# Nanobody against a bacterial thymidylate kinase: how side chains shape the interface

The target is thymidylate kinase from Verrucomicrobiota, and the binder is a nanobody.

Target sequence: MNRLITFEGSEGCGKTTQISLLKEKLETRGETVLVTREPGGTPLGEKIRHLLKDAPEGKGMTDATELLLFSASRAELVTKVIAPALKEGAWVLCDRFTDSTFVYQGIARELPIEFISTLNLFATGDLVPGLTLLLEVSPAKAAERMAHRATRDRIEDEEPEFFDIVREGFVTLAESEPDRIKRINADADPGTVAEIIWTHFLHAFPA

Starting nanobody sequence: EVQLVESGGGVVQPGGSLRLSCVASRIIDSLALVAWYRQTPGNQRDWLATIEILGNAAYADSVKGRFTVSRDNAKNTVYLQMNSLRPEDTALYYCRDSSEDYWGQGTLVTVSS

Predicted structure:
Amino acid sequence: MNRLITFEGSEGCGKTTQISLLKEKLETRGETVLVTREPGGTPLGEKIRHLLKDAPEGKGMTDATELLLFSASRAELVTKVIAPALKEGAWVLCDRFTDSTFVYQGIARELPIEFISTLNLFATGDLVPGLTLLLEVSPAKAAERMAHRATRDRIEDEEPEFFDIVREGFVTLAESEPDRIKRINADADPGTVAEIIWTHFLHAFPA
Amino acid sequence: EVQLVESGGGVVQPGGSLRLSCVASRIIDSLALVAWYRQTPGNQRDWLATIEILGNAAYADSVKGRFTVSRDNAKNTVYLQMNSLRPEDTALYYCRDSSEDYWGQGTLVTVSS
């Protein structure tokens, strides 16, 4: 079981906070921990992230282009950051990974699932996370957290129905891979959520 | 050809500070994942810290709280700020591009009264 742990969920679900808290727990027990994110995490990937999220030139981007740009960022990140870090014995905590593409591009954009599965295997060199933490927050809580944001990126500007499909898509995916993907109730206070995550970590990676 | 160049080493008194720099020789090098190591005579290289492009870092217990790794992406440069230096920090310090497994030549740090 490899030491890649991925965090998934809708916008506003608390991934950044929980990544920091899990990193602290691991470091307290003497582990080396590296944090990264998708899209991005490499110099090239951060430019791709800008194209996907914020560049005016990305408005009206086709769904196929979107998928391929996410996949290109992922291929670079795995080769240049994730795989080398894992080889050196580090834990890698990644904000989004292949499950995001499956849900956002596959289920919500209705792109071919079989092709996405093949593309993910190609982009990652068959790397599969050892544990995926799906942070679920109620729609009311998500909206409250999003109201504090000054701007929305291109994907965040989608209609509410799109995000309903995304939420349901993550549930469907988690139910299909319950050994790897753990659903975490993220409505509670951050410390309570972190303790739940820690319990799942200990079960996934026994001493 | 890719080369990493360390600089900033020197002689300091115990309790002193130094800042090391690691610069990629080619402007197109990504420096996506950079690590600092040190080596004393007769020993293997010891890992000290690793930093990725967004500034997330990890540290060895032996230097945590005293050393800080940072980067200036516009200058394609990674830094190691070393504070509260001790005689046992005397070593040859290397940077490494872990994504491509490239090493620099090293810069000597000597901590002595």

The structures and outcomes described here all come from computer prediction, with each modelled complex judged at its binding interface; none of them was measured.

## CDR2 beside the target's strand

The first variant carried Asn56Ser, in CDR2 of the nanobody (residues are numbered sequentially along each chain shown). The calculation ranked it about level with the starting design, so the starting design remained the parent. In that parent, the Asn56 side chain hydrogen-bonded to the backbone of the target's Val35, on a strand, and also packed against that residue. Ser56 kept the packing but not the hydrogen bond, and the binder's Glu52 lost its packing on the target's Leu34. Serine is shorter than asparagine, which may be why the hydrogen bond was lost, yet the loss carried little predicted cost.

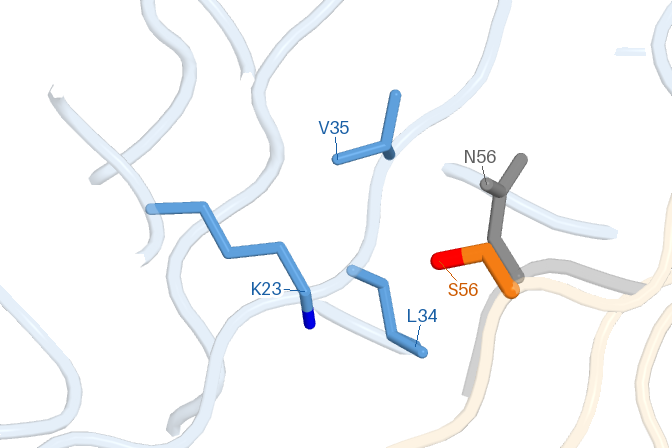
Asn56Ser, with the old side chain in gray, the new one in orange and the target's Lys23, Leu34 and Val35 in blue. In every panel, a dashed line is a polar contact in that particular model; the description keeps to bonds found in a majority of the models.

## CDR3 and CDR1 facing the target's helices

Ser98Asp, in CDR3, came next. It was strongly disfavored by the calculation, and the parent was kept. Ser98 had made only light contact with the target's Pro84, on a helix, so little packing was at stake. With Asp98, the prediction no longer settled on a confident placement of the nanobody. One plausible reason is charge: the same loop holds Arg96, which formed a salt bridge with the target's Glu88, and a new acidic group nearby could have been unwelcome beside that glutamate.

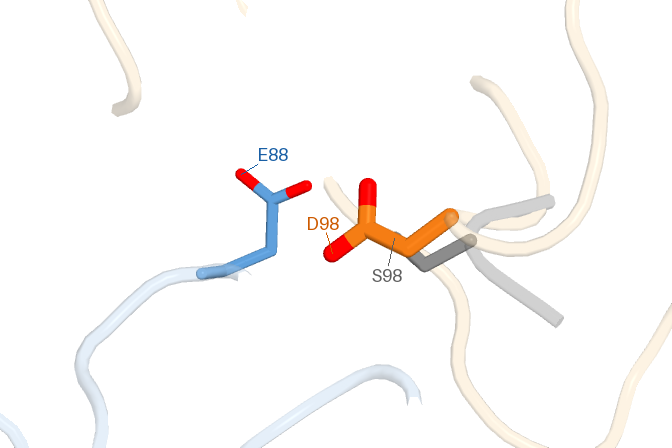
Ser98Asp, with the variant laid onto the parent's pose near the target's Glu88.

The following variant tested Leu33Ile in CDR1. The modelled interface deteriorated badly, and the edit was dropped. In the parent, Leu33 packed on the target's Leu34, from the strand, and Val81, from a helix. No reliable pose emerged with Ile33. The two side chains are equally greasy and equal in size but branch at different points, so the likely inference is that shape mattered here as well as hydrophobicity.

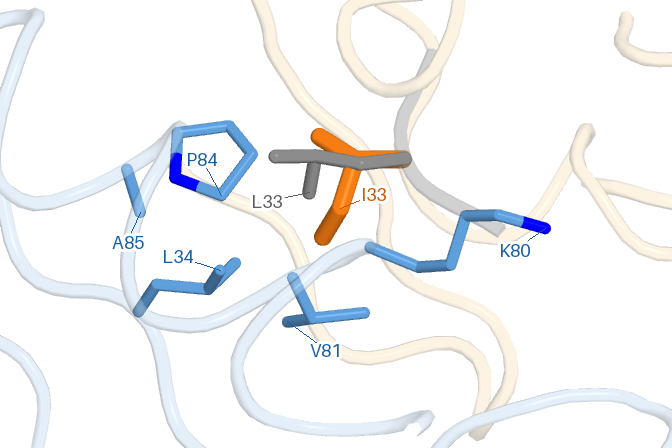
Leu33Ile, with the variant laid onto the parent's pose among the target's Leu34, Lys80, Val81, Pro84 and Ala85.

One position earlier in CDR1, Ala32Leu was computed to be highly unfavorable, and the parent again stood. The small Ala32 had packed on the target's Thr42, in a loop. Leu32 offered more hydrophobic surface, but the model gave no confident arrangement of the two proteins in which to use it. The extra bulk may have been hard to accommodate at this spot.

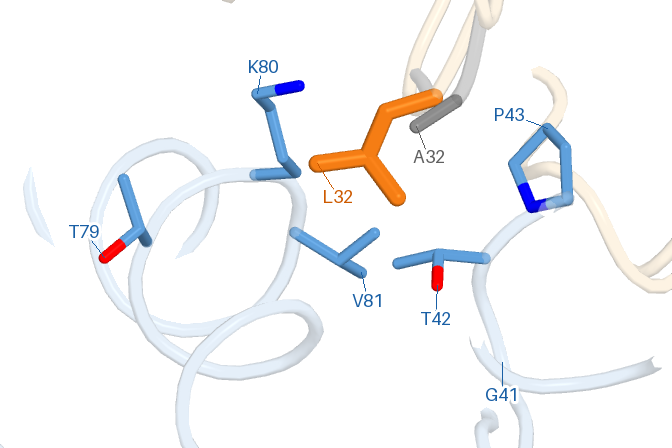
Ala32Leu, with the variant laid onto the parent's pose near the target's Gly41, Thr42, Pro43, Thr79, Lys80 and Val81.

## CDR1 and CDR2 around the target's Pro43

The next variant carried Ile53Tyr, in CDR2. The calculation favored it by a large margin, and it became the new parent. Ile53 had packed on the target's Gly41 and Thr42, in a loop, and on Pro43, at a helix. Tyr53 held all three contacts and added Glu46, further along the helix. Its neighbors shifted too: the binder's Thr50 gained packing on Leu34, Leu54 gained Gly41, and Leu33 gained Pro84, while Leu33 and Glu52 both gave up Leu34. A larger, aromatic side chain could plausibly cover more of this surface than isoleucine did.

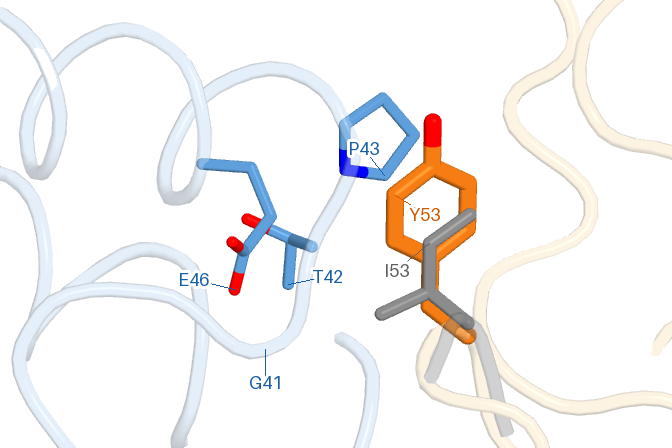
Ile53Tyr, shown with the target's Gly41, Thr42, Pro43 and Glu46.

The same position was then changed again, by Tyr53Asn. This variant was predicted to destabilize the complex severely, and Tyr53 stayed. The parent's tyrosine packed on Gly41, Thr42, Pro43 and Glu46 of the target. With Asn53 there was no longer a dependable pose from which to read contacts. Asparagine is smaller, polar and not aromatic, so it probably could not replace the broad packing of the tyrosine ring.

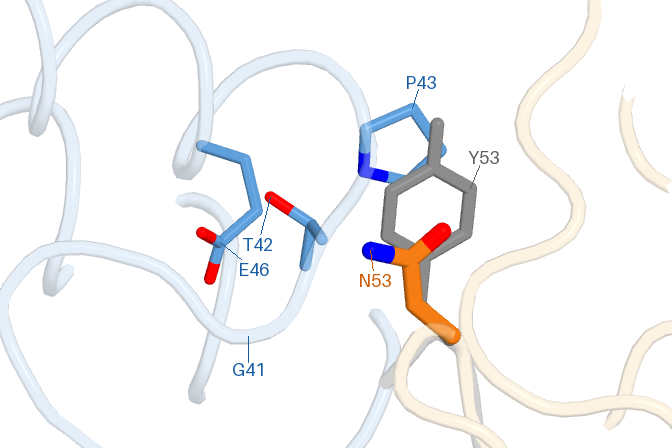
Tyr53Asn, shown with the target's Gly41, Thr42, Pro43 and Glu46.

Ala32Phe returned to CDR1, now with Tyr53 in place. It too was strongly disfavored, and the parent was unchanged. Ala32 had only light contact with the target's Thr42, Pro43, Lys80 and Val81. Phe32 packed firmly on the first three, and the binder's Glu100 gained a salt bridge with Lys80. On contacts alone this looks like an improvement, so the contacts do not explain the result. The outcome does agree with that of Ala32Leu, the other large hydrophobic residue tried here.

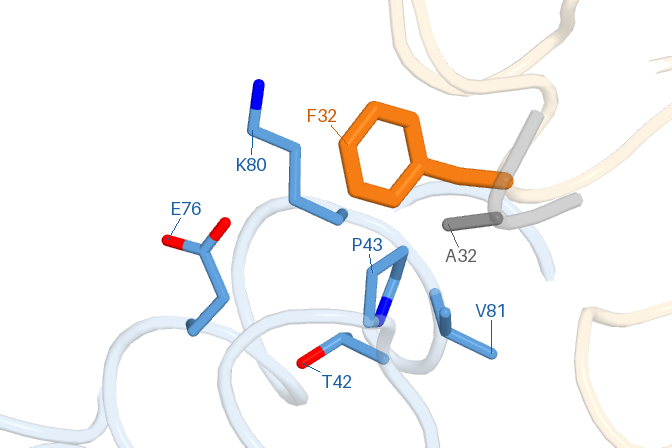
Ala32Phe, shown with the target's Thr42, Pro43, Glu76, Lys80 and Val81.

Leu54Ser altered the residue next to Tyr53. The modelled interaction became much weaker, and Leu54 was retained. In the parent, this leucine packed on the target's Arg37, at the end of the strand, on Gly41 and on Glu46. Once it was serine, the complex was no longer predicted with confidence. Serine is small and polar, and it probably supplied too little nonpolar surface to replace the leucine.

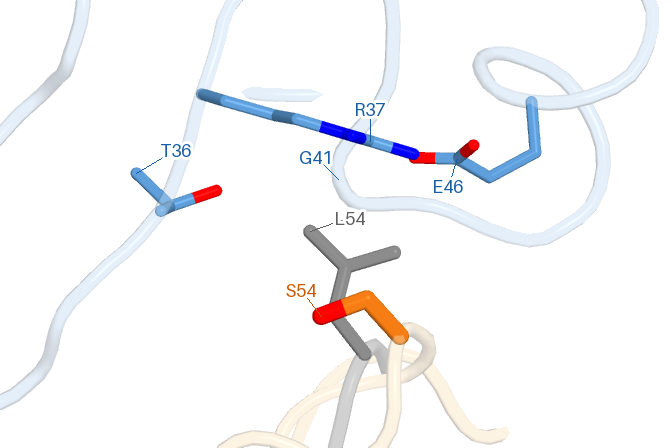
Leu54Ser, shown with the target's Thr36, Arg37, Gly41 and Glu46.

Tyr53His kept a ring at position 53 but made it smaller and more polar. The calculation came out heavily against it, and the parent held. His53 still packed on the target's Thr42, Pro43 and Glu46; only the contact with Gly41 disappeared. That is a modest change beside so large a drop, so the listed contacts account for it only in part. Taken with the asparagine variant, it suggests that tyrosine's size and aromatic surface were both useful.

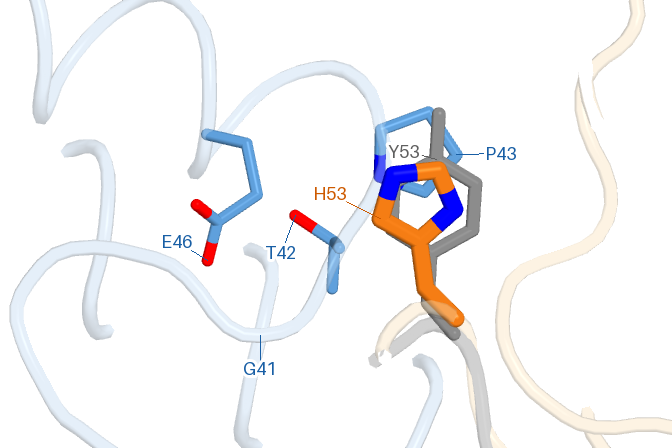
Tyr53His, shown with the target's Gly41, Thr42, Pro43 and Glu46.

## CDR2 from the strand to the Arg37 edge

Asn56Ser was tried again, this time in the parent carrying Tyr53. The modelled interface improved, by a clear but not a large step, and the variant became the new parent, with both Tyr53 and Ser56. Here Ser56 kept everything Asn56 had done: its side chain hydrogen-bonded to the backbone of the target's Val35 and packed on the same residue. In the earlier test, beside Ile53, that hydrogen bond had been lost. Its survival may explain why serine did better this time, but since the contacts matched those of asparagine, they do not show where the gain came from.

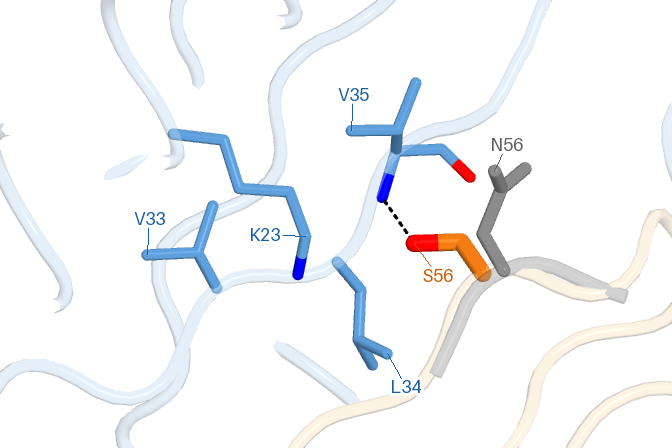
Asn56Ser in the Tyr53 parent, shown with the target's Lys23, Val33, Leu34 and Val35.

Leu54Ser was also repeated in the updated parent. It was again computed to be very unfavorable, and Leu54 remained. The leucine still packed on the target's Arg37, Gly41 and Glu46, and the serine variant again lacked a trustworthy pose. The presence of Ser56 therefore did not make position 54 any more tolerant, which fits the idea that a nonpolar side chain was needed there.

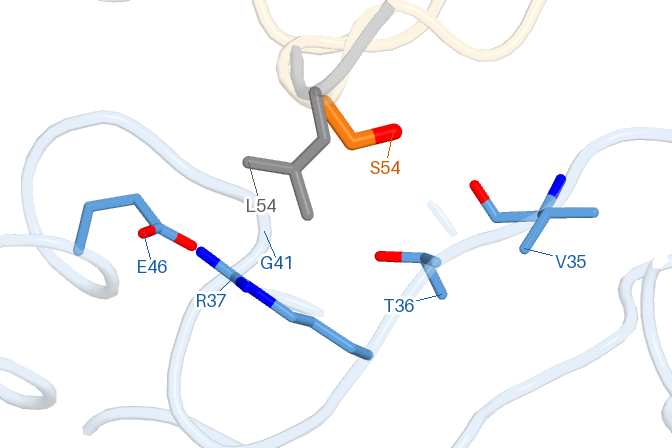
Leu54Ser in the Tyr53 and Ser56 parent, with the variant laid onto the parent's pose near the target's Val35, Thr36, Arg37, Gly41 and Glu46.

Leu54His placed a larger polar group at the same position. It was predicted to destabilize the complex strongly, and the parent was kept. His54 gained a hydrogen bond to the target's Glu46 and packed on it, but the contacts with Arg37 and Gly41 were gone. The whole pose shifted, and the binder's Leu33 lost its packing on Pro84. One polar interaction apparently did not make up for the nonpolar packing that leucine had provided.

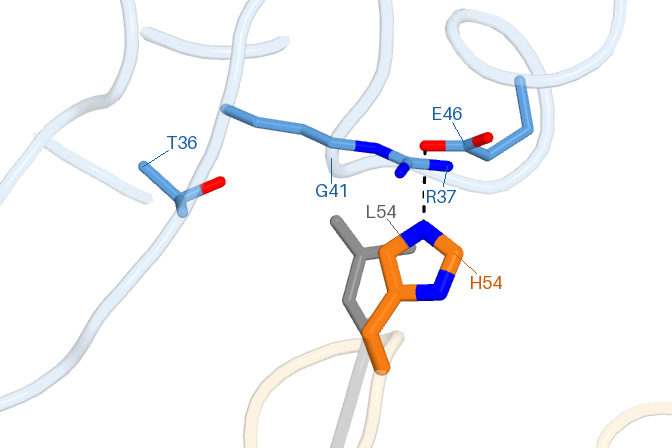
Leu54His, shown with the target's Thr36, Arg37, Gly41 and Glu46.

## CDR1 and CDR3 along the target's helix

Ala32Asp put a negative charge into CDR1. The modelled interface deteriorated sharply, and Ala32 stayed. The alanine had lightly touched the target's Thr42, Pro43, Lys80 and Val81; Asp32 packed on Lys80 alone, and the binder's Leu33 lost its contact with Val81. Although aspartate and lysine carry opposite charges, no salt bridge appeared. Any attraction between them was evidently not enough to offset placing a larger, charged group where a small nonpolar one had been.

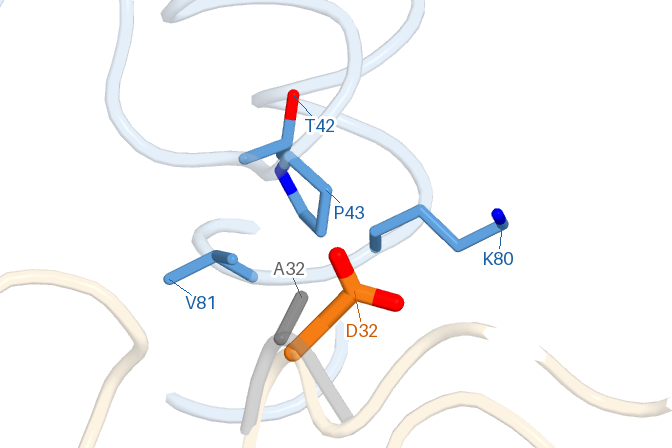
Ala32Asp, shown with the target's Thr42, Pro43, Lys80 and Val81.

Next door, Leu33Ser was disfavored by a wide margin, leaving the parent as it was. Leu33 by now packed on Val81, Pro84 and Ala85 of the target's helix. Ser33 kept only Val81. Two contacts elsewhere vanished as well: the hydrogen bond from the backbone of the binder's Ala57 to the target's Lys23, and the salt bridge between the binder's Arg96 and the target's Glu88. The likely root is the loss of nonpolar surface at a mainly hydrophobic patch.

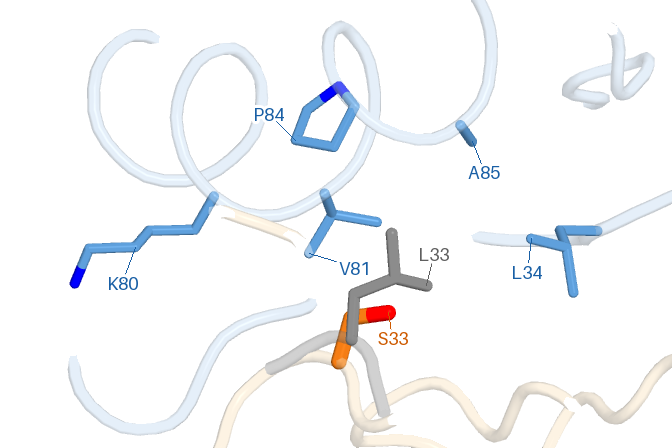
Leu33Ser, shown with the target's Leu34, Lys80, Val81, Pro84 and Ala85.

Ser98Tyr went back to CDR3. The calculation saw essentially no difference from the parent, and the edit was not carried forward. Ser98 had only grazed the target's Pro84, whereas Tyr98 packed on Glu88. The new contact brought no predicted benefit, perhaps because a charged residue is a poor partner for an aromatic side chain that mainly offers nonpolar surface.

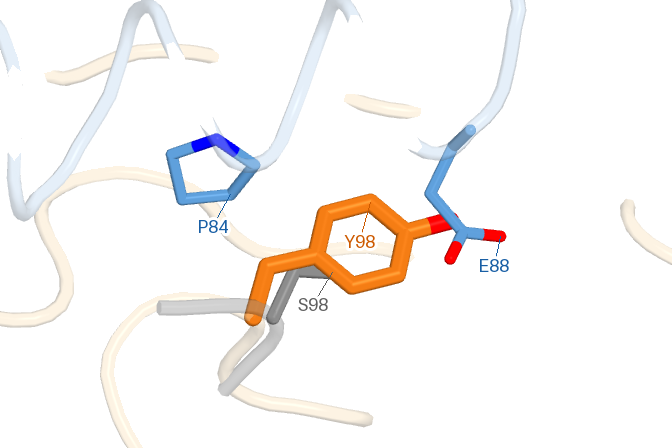
Ser98Tyr, shown with the target's Pro84 and Glu88.

Leu33Trp tested a much larger hydrophobic residue in CDR1. It was computed to be highly unfavorable, and Leu33 was kept. The leucine's packing on Val81, Pro84 and Ala85 gave way to a model with no confident pose. Excess size is a reasonable inference for tryptophan. Isoleucine, with leucine's size but not its shape, and the smaller, polar serine had fared just as poorly.

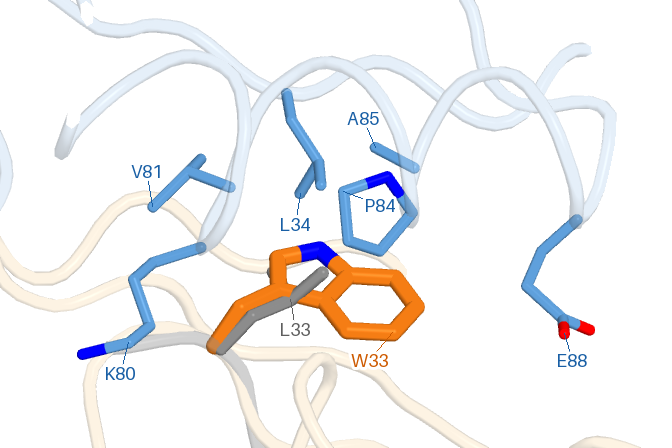
Leu33Trp, shown with the target's Leu34, Lys80, Val81, Pro84, Ala85 and Glu88.

Arg96Val removed a positive charge from CDR3. The modelled interaction became far weaker, and the parent stood. Arg96 had formed a salt bridge with the target's Glu88. Valine has no charge with which to form one, and the prediction lost its confident pose. Losing the only listed partner of Glu88 offers a straightforward, if unproven, explanation.

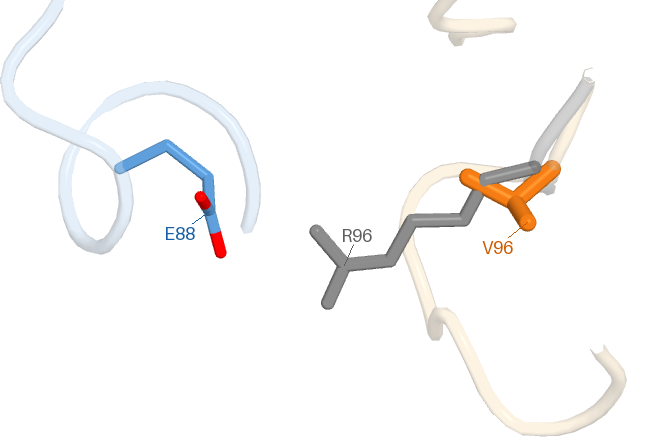
Arg96Val, with the variant laid onto the parent's pose near the target's Glu88.

## The end of CDR2 on the target's strand

Ala58Tyr enlarged a small residue at the end of CDR2. It was strongly disfavored, and the parent remained in place. Ala58 had only brushed against the target's Thr32, Val33 and Leu34. Tyr58 packed on all three and on Ala90, while the binder's Ala32 gained Thr42 and Glu52 gained Leu34. Against these gains, the backbone hydrogen bond from the binder's Ala57 to the target's Lys23 was lost. The added bulk may have disturbed that neighboring contact, though this alone may not account for so large a drop.

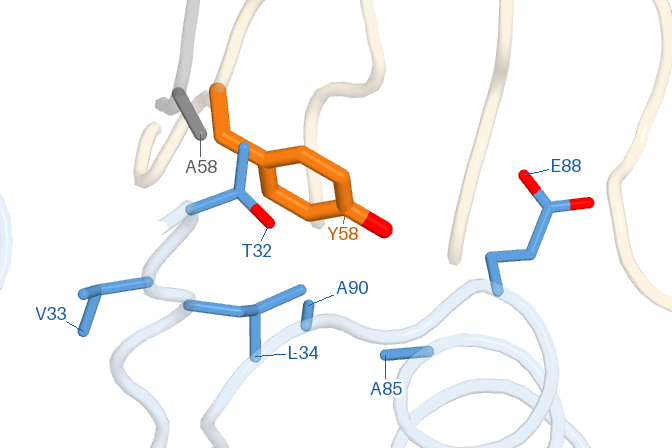
Ala58Tyr, shown with the target's Thr32, Val33, Leu34, Ala85, Glu88 and Ala90.

The best design overall was therefore the parent carrying Ile53Tyr and Asn56Ser, predicted with a confident interface and ranked far above the starting nanobody.

Final nanobody sequence: EVQLVESGGGVVQPGGSLRLSCVASRIIDSLALVAWYRQTPGNQRDWLATIEYLGSAAYADSVKGRFTVSRDNAKNTVYLQMNSLRPEDTALYYCRDSSEDYWGQGTLVTVSS

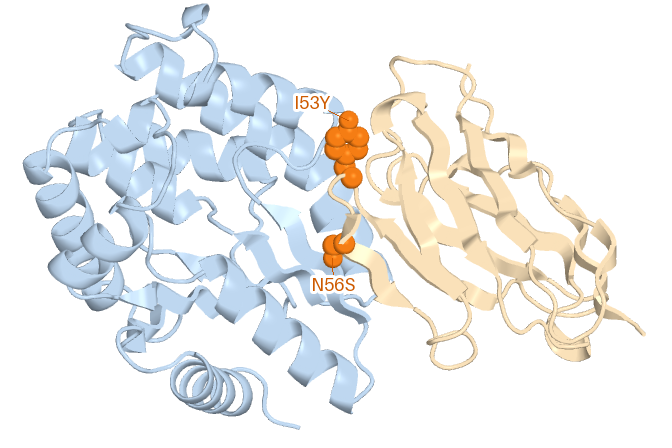
The whole final complex, with the target in pale blue, the binder in pale orange and the side chains that differ from the start as orange spheres.

## What this target wants from a binder

The predictions favor a broad aromatic side chain at binder position 53, covering the target's Gly41, Thr42, Pro43 and Glu46. Tyrosine far outranked isoleucine, and neither asparagine nor histidine could replace it. Beside it, position 54 calls for a nonpolar residue such as leucine against Arg37, Gly41 and Glu46. Serine failed there in two parents, and histidine failed despite a new hydrogen bond.

In CDR1, position 33 favors leucine specifically, facing Val81, Pro84 and Ala85. Isoleucine, serine and tryptophan were all strongly disfavored, so hydrophobicity alone is not enough. Position 32 is best left as alanine: leucine, phenylalanine and aspartate each scored far worse, even where they gained contacts. Position 58 gave a similar warning, though only tyrosine was tried.

At position 56, a small polar residue that hydrogen-bonds to the backbone of Val35 suits the strand. Serine's advantage over asparagine appeared only alongside Tyr53, so it may depend on context. In CDR3, the predictions favor keeping Arg96 opposite Glu88, although valine was the only replacement tested. Position 98 tolerated serine or tyrosine but not aspartate, which suggests avoiding added negative charge there.

Other contacts in the final model were never tested directly. They include the binder's Ser30 on Pro43, Trp47 on Thr32, Thr50 on Leu34, the backbone of Ala57 with Lys23, and Ser99 and Glu100 with Lys80. Keeping them is sensible, but their individual worth is unknown. The broader lesson is that new contacts did not guarantee a better prediction: the favored changes strengthened the CDR2 surface while leaving the small residues, the leucines and the Arg96 salt bridge in place.